User: The target is a helix-turn-helix transcriptional regulator from Microthrix: MRAPSCRTTRVTLSVGYGLGGWCRLRSAVVARDRTRDRAVAEAFGARVRELRLERGMTQEGLAEAAEVHATFVSNLERGYRVPSLPTVLRVAAGLGVSAGRLVDGIEA

The starting antibody Fv is: VH: QVQLVESGGGVVQPGRSLRLSCAASGFTISKYAMHWVRQAPGKGLEWVALIWLNSGNKYYSDSVKGRFTISRDNSKNTLYLQLKSLRPDDTAVYYCVGRSFRFSPGNRFHWGQGTLVTVSS VL: DIQMTQSPSSLSASIGDRVTITCRASRHSRLFFNWYQHKPGRAPKLLIYEADSLQAGVPSRFSGSGSGTDFTFTISSLQPEDFATYYCQQDLFQSLAFGGGTKVDIK

Here is the predicted structure of the unmutated complex.
Amino acid sequence: MRAPSCRTTRVTLSVGYGLGGWCRLRSAVVARDRTRDRAVAEAFGARVRELRLERGMTQEGLAEAAEVHATFVSNLERGYRVPSLPTVLRVAAGLGVSAGRLVDGIEA
Amino acid sequence: QVQLVESGGGVVQPGRSLRLSCAASGFTISKYAMHWVRQAPGKGLEWVALIWLNSGNKYYSDSVKGRFTISRDNSKNTLYLQLKSLRPDDTAVYYCVGRSFRFSPGNRFHWGQGTLVTVSS
Amino acid sequence: DIQMTQSPSSLSASIGDRVTITCRASRHSRLFFNWYQHKPGRAPKLLIYEADSLQAGVPSRFSGSGSGTDFTFTISSLQPEDFATYYCQQDLFQSLAFGGGTKVDIK
């Protein structure tokens, strides 16, 4: 039996069966949500890197054009960040593409 | 309303120098990639030079490298092109072109109306 | 410098004709590939961006296609206001590249 991975105290969890059931379900839902968010972030980051390299830009060049820090571009390309809509718009503008083209084909 | 107004064109003899200006309004010039593009009589558009956003890095086409210098004065919001060692084949209308990084693809380039440089003996 | 080969350099056409212009880029970049219309005494006007996306306010008779290094621009039914010079253009971040232009004249 796998140990529960919840950080929530047992007093806040009430499920129809014993220890770890709800925590497992909540953890699985959170992990599934984080897995989907991670997959989206990785796909978006890969797209940004692909377009940046196709254009011959450095990460610093894109950061300047998008008015963000270079570390943010690096983290974004590696999929460490789920981008906000304003971020998507800034990065698209910095790359010189429409936001629709930047996100096209990325599945949630 | 973005506006770019070029000036400083004229008729000059080969080997002489000329300085072109481009006064920008409606935006901060250091936030744009600023280009010069020219069109010789009866010919197509030819990219000439670029000065990049805040870094101010400069790039030149091979046809003008070593002879032309792009620069800007951010306090005057003005772009410059210094043309040295002019040749007859530098005769062209010179356009100031701003490349925005804040607008959608359809609005990212802004063009001036151009200034004519004629190099003739 | 990046070279772009645009053909033909000129053509004569009648109102209602289908006009096709091609451009070969030395470096592929579909999403940074544009088509411009240029009339004397005016600044160039963007028609197509990202190879096949129609600029707002541009009539649907204009279209673009292509990928890699080979791109095509089409006017499906030429109108009187379409007699102009057309340029392909590639936005290269640190420079711009233009095709040689295609002058479309009335036959």
């Amino acid at each position: 039996m796998r140990a529960p991975s919840c950080r929530t105290t047992r007093v806040t969890l009430s499920v129809g069966y014993g220890l770890g059931g709800w925590c497992r379900l909540r953890s699985a839902v959170v992990a599934r949500d984080r897995t989907r968010d991670r997959a989206v972030a990785e796909a978006f980051g890969a797209r940004v890197r692909e377009l940046r390299l196709e254009r011959g830009m450095t990460q610093e060049g894109l950061a300047e054009a998008a008015e963000v820090h270079a570390t943010f571009v690096s983290n974004l390309e590696r999929g460490y960040r789920v981008p906000s809509l304003p971020t998507v718009l800034r990065v698209a503008a910095g790359l010189g593409v429409s936001a629709g083209r930047l996100v096209d084909g990325i599945e949630a | 309303q973005v506006q770019l107004v070029e000036s400083g064109g004229g008729v000059v003899q080969p080997g002489r120098s000329l300085r072109l200006s481009c006064a920008a309004s409606g935006f901060t010039i250091s936030k744009y990639a600023m280009h010069w593009v020219r069109q010789a009589p009866g010919k197509g558009l030819e990219w000439v030079a670029l000065i990049w956003l805040n870094s101010g890095n400069k790039y030149y086409s091979d046809s003008v490298k070593g002879r032309f210098t792009i620069s800007r004065d951010n306090s005057k919001n003005t772009l410059y092109l210094q043309l040295k060692s002019l040749r007859p084949d530098d005769t062209a209308v010179y356009y100031c072109v701003g490349r925005s990084f804040r607008f959608s693809p359809g609005n990212r380039f802004h063009w001036g109306q151009g200034t004519l440089v004629t190099v003739s003996s | 410098d990046i070279q772009m080969t645009q053909s033909p350099s000129s053509l004569s056409a009648s109102i209602g004709d289908r006009v096709t212009i091609t451009c070969r880029a030395s470096r592929h970049s579909r999403l940074f590939f544009n088509w411009y219309q240029h009339k004397p005494g005016r600044a160039p006007k963007l028609l197509i961006y990202e190879a096949d996306s129609l600029q707002a306010g541009v009539p649907s008779r204009f279209s673009g296609s292509g990928s890699g290094t080979d791109f095509t621009f089409t006017i499906s039914s030429l109108q009187p206001e379409d007699f102009a010079t057309y340029y392909c253009q590639q936005d290269l971040f640190q420079s711009l590249a233009f095709g040689g232009g295609t002058k479309v004249d009335i036959k």

Where do they meet?

Advisor: The light chain covers target L51, E54, R55 and the stretch from G96 to R101, while the heavy chain reaches E64, A65 and G94 to S98. Antibody residues always carry "heavy" or "light" here, and the others belong to the target. Numbering is sequential along each chain. All structures and binding effects come from computation rather than measurement.

User: What happens with heavy S55I and light F32Y?

Advisor: This variant ranks far worse. In the starting design, our baseline, the heavy S55 backbone hydrogen-bonds to E64, and light F32 rests against E54, R55, G96 and V97. The variant cannot be placed reliably, so either the branched isoleucine or the added hydroxyl could be responsible.

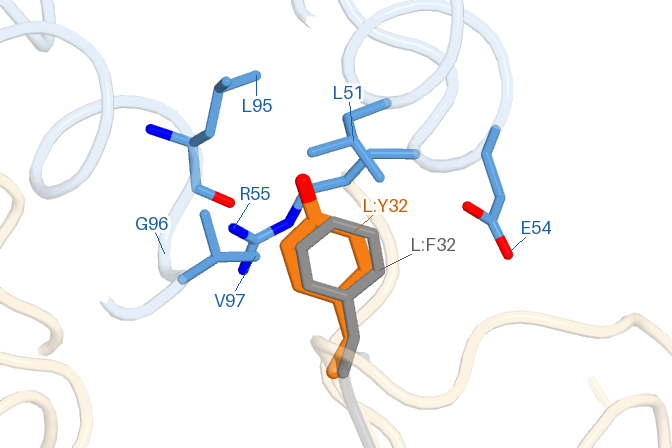
Light F32Y is overlaid on the baseline pose near target E54, R55 and V97, with the old side chain gray, the new one orange and target residues blue. The close-ups each come from a single predicted structure, whose polar contacts are dashed; a bond that most other predictions lack is treated as absent in the text.

User: And heavy L53P with light E50L?

Advisor: Predicted affinity decreases sharply, leaving no dependable pose. Baseline heavy L53 lies against E64 and A65, while light E50 hydrogen-bonds to S98 and forms a salt bridge with R101. Leucine cannot replace those polar bonds, and proline may distort CDR-H2.

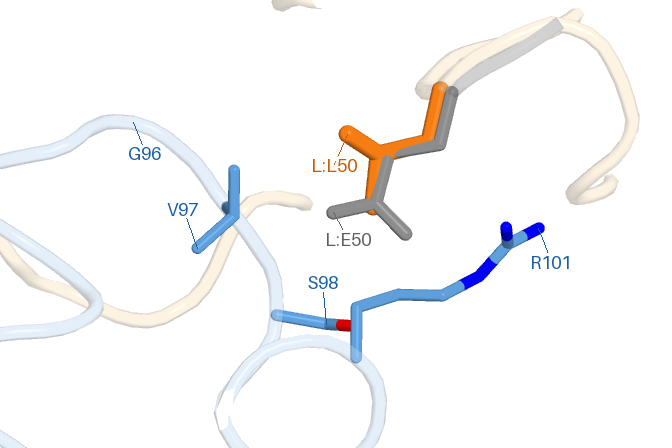
Light E50L is overlaid on the baseline pose beside target V97, S98 and R101.

User: What about heavy A33E and R108Y with light L31Y and F93Y?

Advisor: The modelled interface improves, and all four swaps enter the baseline. Heavy E33 forms a salt bridge with R55, where alanine had no steady contact. Light Y31 trades V97 packing for E54 and hydrogen-bonds to E54 and R101. Light Y93 stays against M57 and G61 and adds a backbone-to-backbone bond with R55.

Heavy Y108 gives up the arginine's hold on G96, although heavy R99 now bonds to that backbone, and heavy R102 loses its salt bridge to E67. Pairing an acid with R55 plausibly helps, but no swap is isolated.

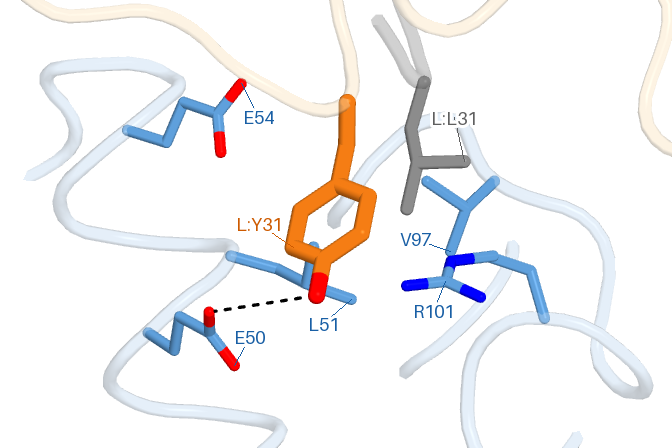
Light L31Y is shown among target L51, E54, V97 and R101.

User: How do heavy N54P and F103S fare?

Advisor: Predicted affinity is essentially unchanged, so the baseline stays. Heavy N54 only grazes E67, and heavy F103 grazes L89 and S98. Neither replacement makes a lasting contact, suggesting there is little to lose.

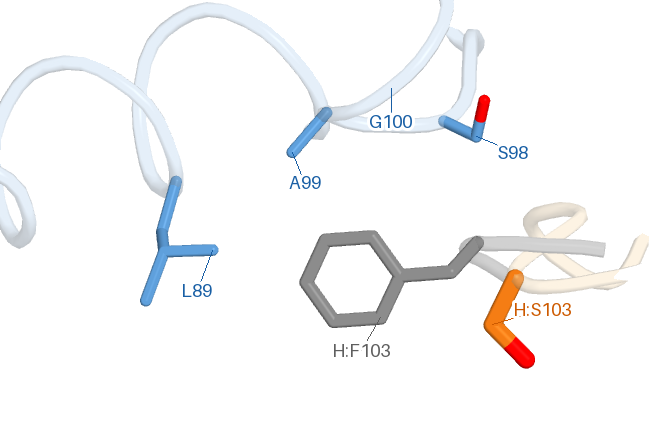
Heavy F103S is shown near target L89 and S98.

User: What do light Y31R and F32Y do?

Advisor: The pair is computed to be strongly unfavorable, with no reliable placement. Both baseline rings lie against L51 and E54, and light Y31 also bonds to R101. An arginine there might repel R101, while a hydroxyl on light F32 may fit poorly beside nonpolar L51 and V97.

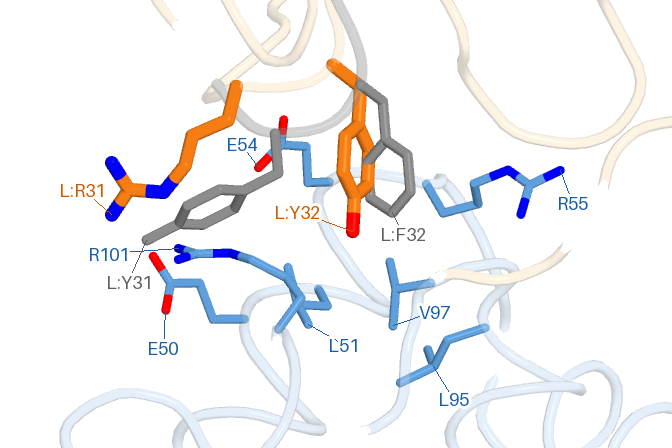
Light Y31R and F32Y are overlaid on the baseline pose near target L51, E54, V97 and R101.

User: And heavy E33F and L53F with light Y31L and Y93G?

Advisor: This combination ranks far worse. It removes the heavy E33 charge that pairs with R55, the light Y31 ring beside E54 and R101, and the light Y93 ring against M57 and G61. Heavy L53 has only marginal contact beforehand. Without a trustworthy pose, the cause stays unresolved.

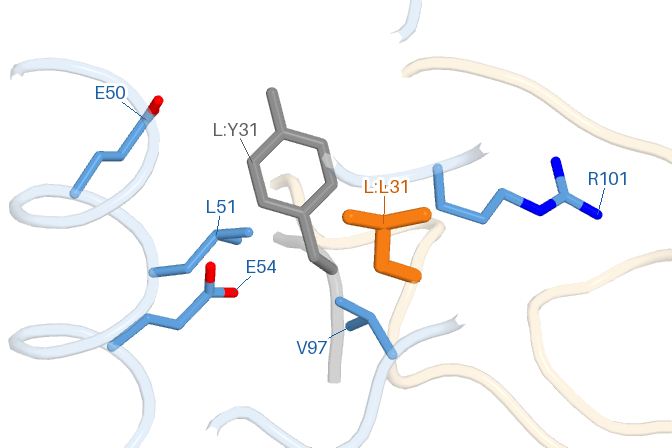
Light Y31L is shown beside target L51, E54 and R101.

User: What about heavy S55G, R102Y and F103G with light Y93N?

Advisor: The modelled interface deteriorates severely, and the placement becomes uncertain. The three original heavy residues only skim the target, whereas light Y93 covers M57 and G61. Small, polar asparagine probably covers that patch poorly, though the new glycines could also loosen the heavy loops.

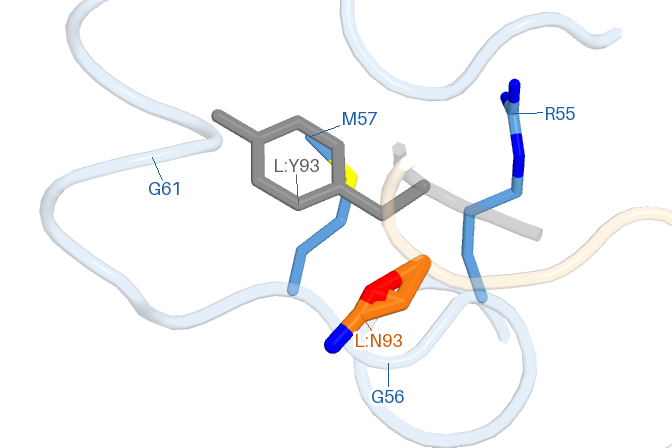
Light Y93N is overlaid on the baseline pose near target R55, M57 and G61.

User: How about heavy E33N and N54G with light Y31L and Y93G?

Advisor: Predicted affinity decreases. Neutral heavy N33 loses the R55 salt bridge, and light G93 leaves M57 and G61. Light L31 fits against L51, V97 and R101, but its loop loses contacts with E54. Heavy G54 just brushes E64. New contacts from heavy Y108 to V97 and S98 apparently do not compensate.

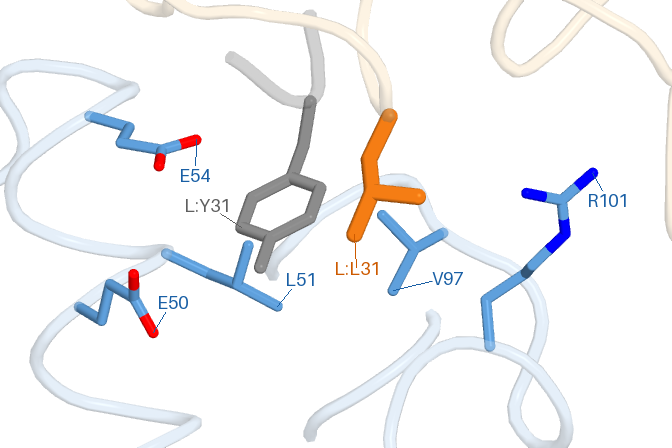
Light Y31L is shown with target L51, E54, V97 and R101.

User: What happens with light R30N and F32Y?

Advisor: The variant ranks far worse and has no dependable pose. Both original residues bond to E54 through their backbones, which the replacements could in principle preserve. Every variant containing light F32Y fares very poorly, suggesting that its site has little tolerance for a hydroxyl, although that swap never appears alone.

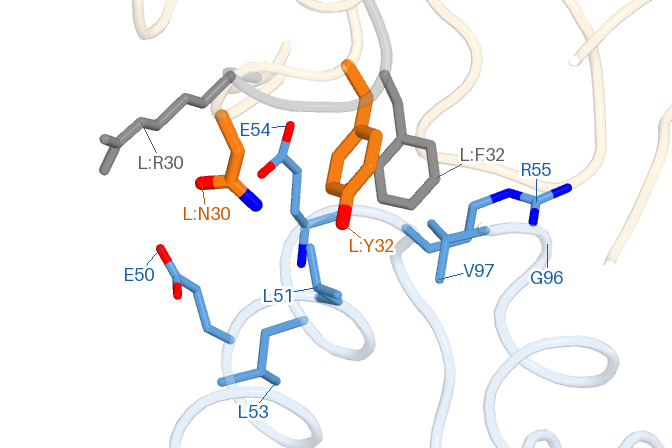
Light R30N and F32Y are overlaid on the baseline pose by target L51, E54, R55 and V97.

User: And heavy S55R and F103I with light R27L and Y31N?

Advisor: These swaps are computed to be highly unfavorable. Of the original residues, only light Y31 is firmly engaged, against L51, E54 and R101. Asparagine offers much less nonpolar surface for L51, a plausible cost, but there is no reliable structure to confirm it.

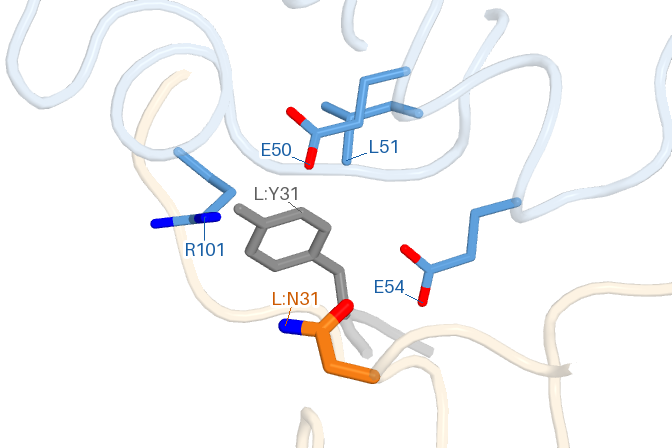
Light Y31N is overlaid on the baseline pose beside target L51, E54 and R101.

User: What do heavy N57L and light S29A do?

Advisor: Predicted affinity decreases steeply, and the binding arrangement is unclear. In the baseline, heavy N57 hydrogen-bonds to E64 and light S29 to E54. Neither new side chain can donate a hydrogen bond, so both glutamates may lose a partner.

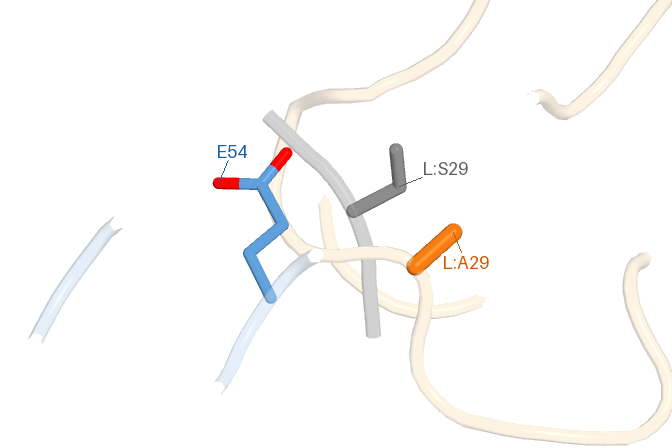
Light S29A is overlaid on the baseline pose next to target E54.

User: How do heavy E33R and F103L fare?

Advisor: The modelled interface deteriorates greatly, with no credible placement. Heavy E33R turns the acid paired with R55 into a like charge. Repulsion seems the likelier cause, since heavy F103 only brushes L89 and S98, and an earlier variant tolerates serine there.

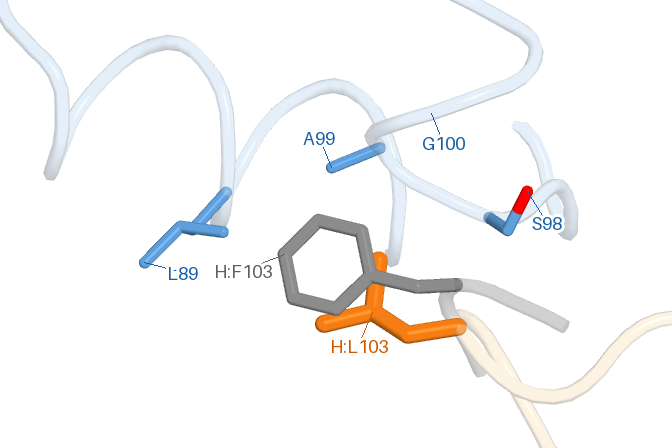
Heavy F103L is shown near target L89, S98 and A99.

User: What about heavy N54R with light R30S?

Advisor: This variant ranks better and becomes the baseline. Light S30 keeps the backbone bond to E54 and adds one through its hydroxyl, a compact donor suited to a carboxylate. Heavy R54 grazes E64, where asparagine grazed E67, and may add attraction to that acidic patch.

Nearby, light H28 gains a bond to E54, light Y31 exchanges its E54 bond for one to R47, and heavy L53 settles against E64. Serine offers the clearer explanation, but either swap may contribute.

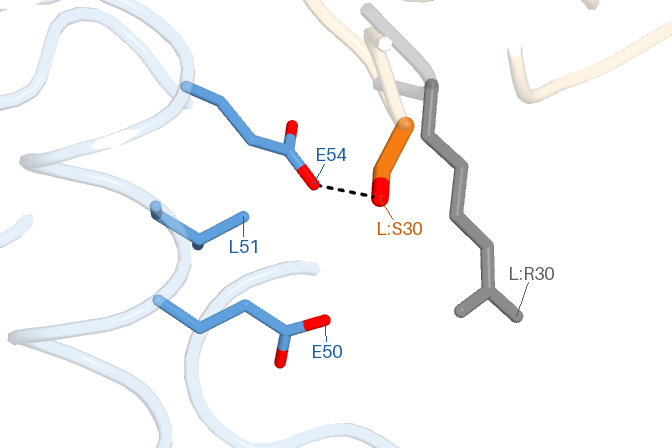
Light R30S is shown beside target E50, L51 and E54.

User: And heavy Y108M with light Y31L?

Advisor: Predicted affinity increases, and both swaps join the baseline. Flexible heavy M108 rests on G96, where tyrosine had no steady contact. Light L31 loses the R47 bond but still meets L51, V97 and R101, so nonpolar bulk seems sufficient there. Heavy P105 gains packing with V97 and light E50 with R101, while light H28 loses its E54 bond. The added packing may outweigh the lost bonds.

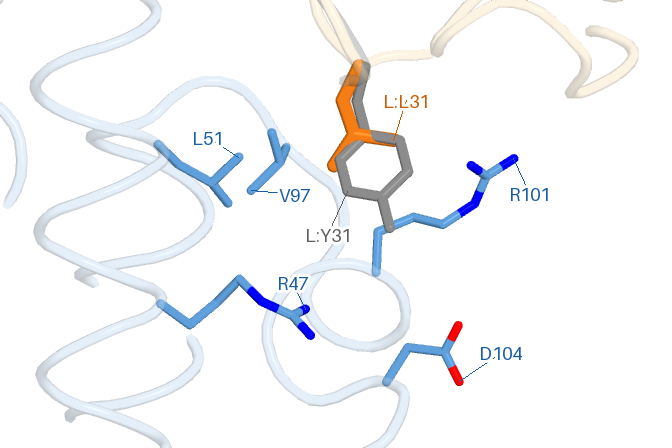
Light Y31L is shown among target R47, L51, V97 and R101.

User: What happens with light D91G and L92F?

Advisor: The pair is computed to be unfavorable. Light F92 lies against R55 more fully than leucine does, but light G91 loses the salt bridge to it. Heavy W52 also loses contact with G61, and heavy M108 with G96. Aromatic packing seems a poor substitute for an acid beside R55.

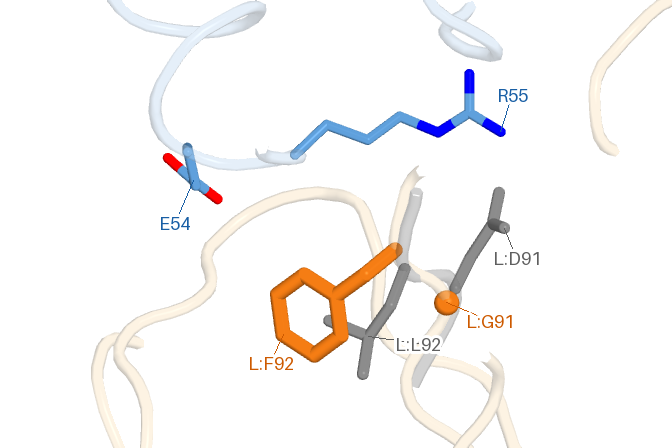
Light D91G and L92F are shown by target E54 and R55.

User: How about heavy R102G with light Q94K?

Advisor: It ranks about level, so the baseline stays. Neither original residue has a steady contact; heavy G102 just reaches A93, and light K94 remains unengaged. Heavy R54 gains a salt bridge to E67 and heavy F103 meets L89 and A93, but light E50 loses its salt bridge to R101. These changes may cancel.

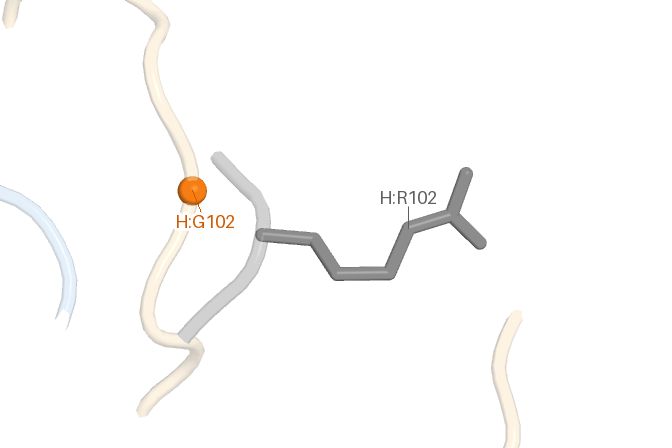
Heavy R102G is shown with no target residue close enough to draw.

User: Which design comes out best overall?

Advisor: The best is the current baseline: VH: QVQLVESGGGVVQPGRSLRLSCAASGFTISKYEMHWVRQAPGKGLEWVALIWLRSGNKYYSDSVKGRFTISRDNSKNTLYLQLKSLRPDDTAVYYCVGRSFRFSPGNMFHWGQGTLVTVSS VL: DIQMTQSPSSLSASIGDRVTITCRASRHSSLFFNWYQHKPGRAPKLLIYEADSLQAGVPSRFSGSGSGTDFTFTISSLQPEDFATYYCQQDLYQSLAFGGGTKVDIK

It carries heavy A33E, N54R and R108M with light R30S and F93Y, while light L31 is back to its starting identity. It ranks far better than the start, and its predicted interface is moderately confident.

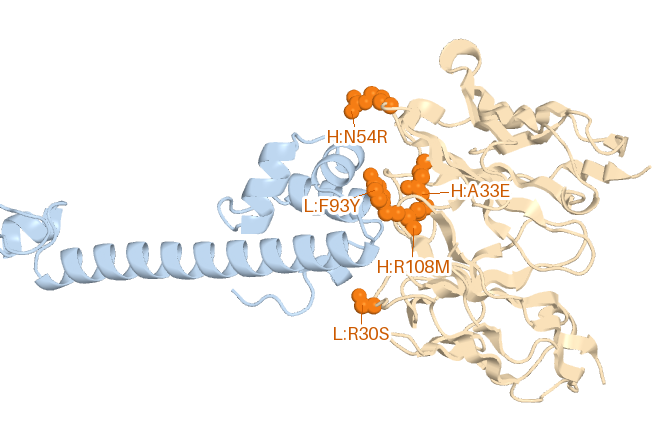
The whole final complex shows the target in pale blue and the antibody in pale orange, with side chains that differ from the start as orange spheres.

User: What does this target want from a binder?

Advisor: The predictions favor acids facing its arginines: heavy E33 and light D91 at R55, and light E50 and D52 at R101. Its glutamates suit hydrogen-bond donors, with light S30 at E54, and heavy W52 plus the heavy R54 and S55 backbones at E64.

They also favor nonpolar cover: light L31 and F32 over L51 and V97, an aromatic ring like light Y93 beside M57, heavy L53 and F101 at A65, and heavy P105 and M108 along G96 to S98.

They argue against removing or reversing those acids, adding a hydroxyl to light F32, putting arginine or asparagine at light position 31, shrinking light Y93, or stripping donors near E54 and E64. Because every variant combines swaps, each single-position preference remains an inference.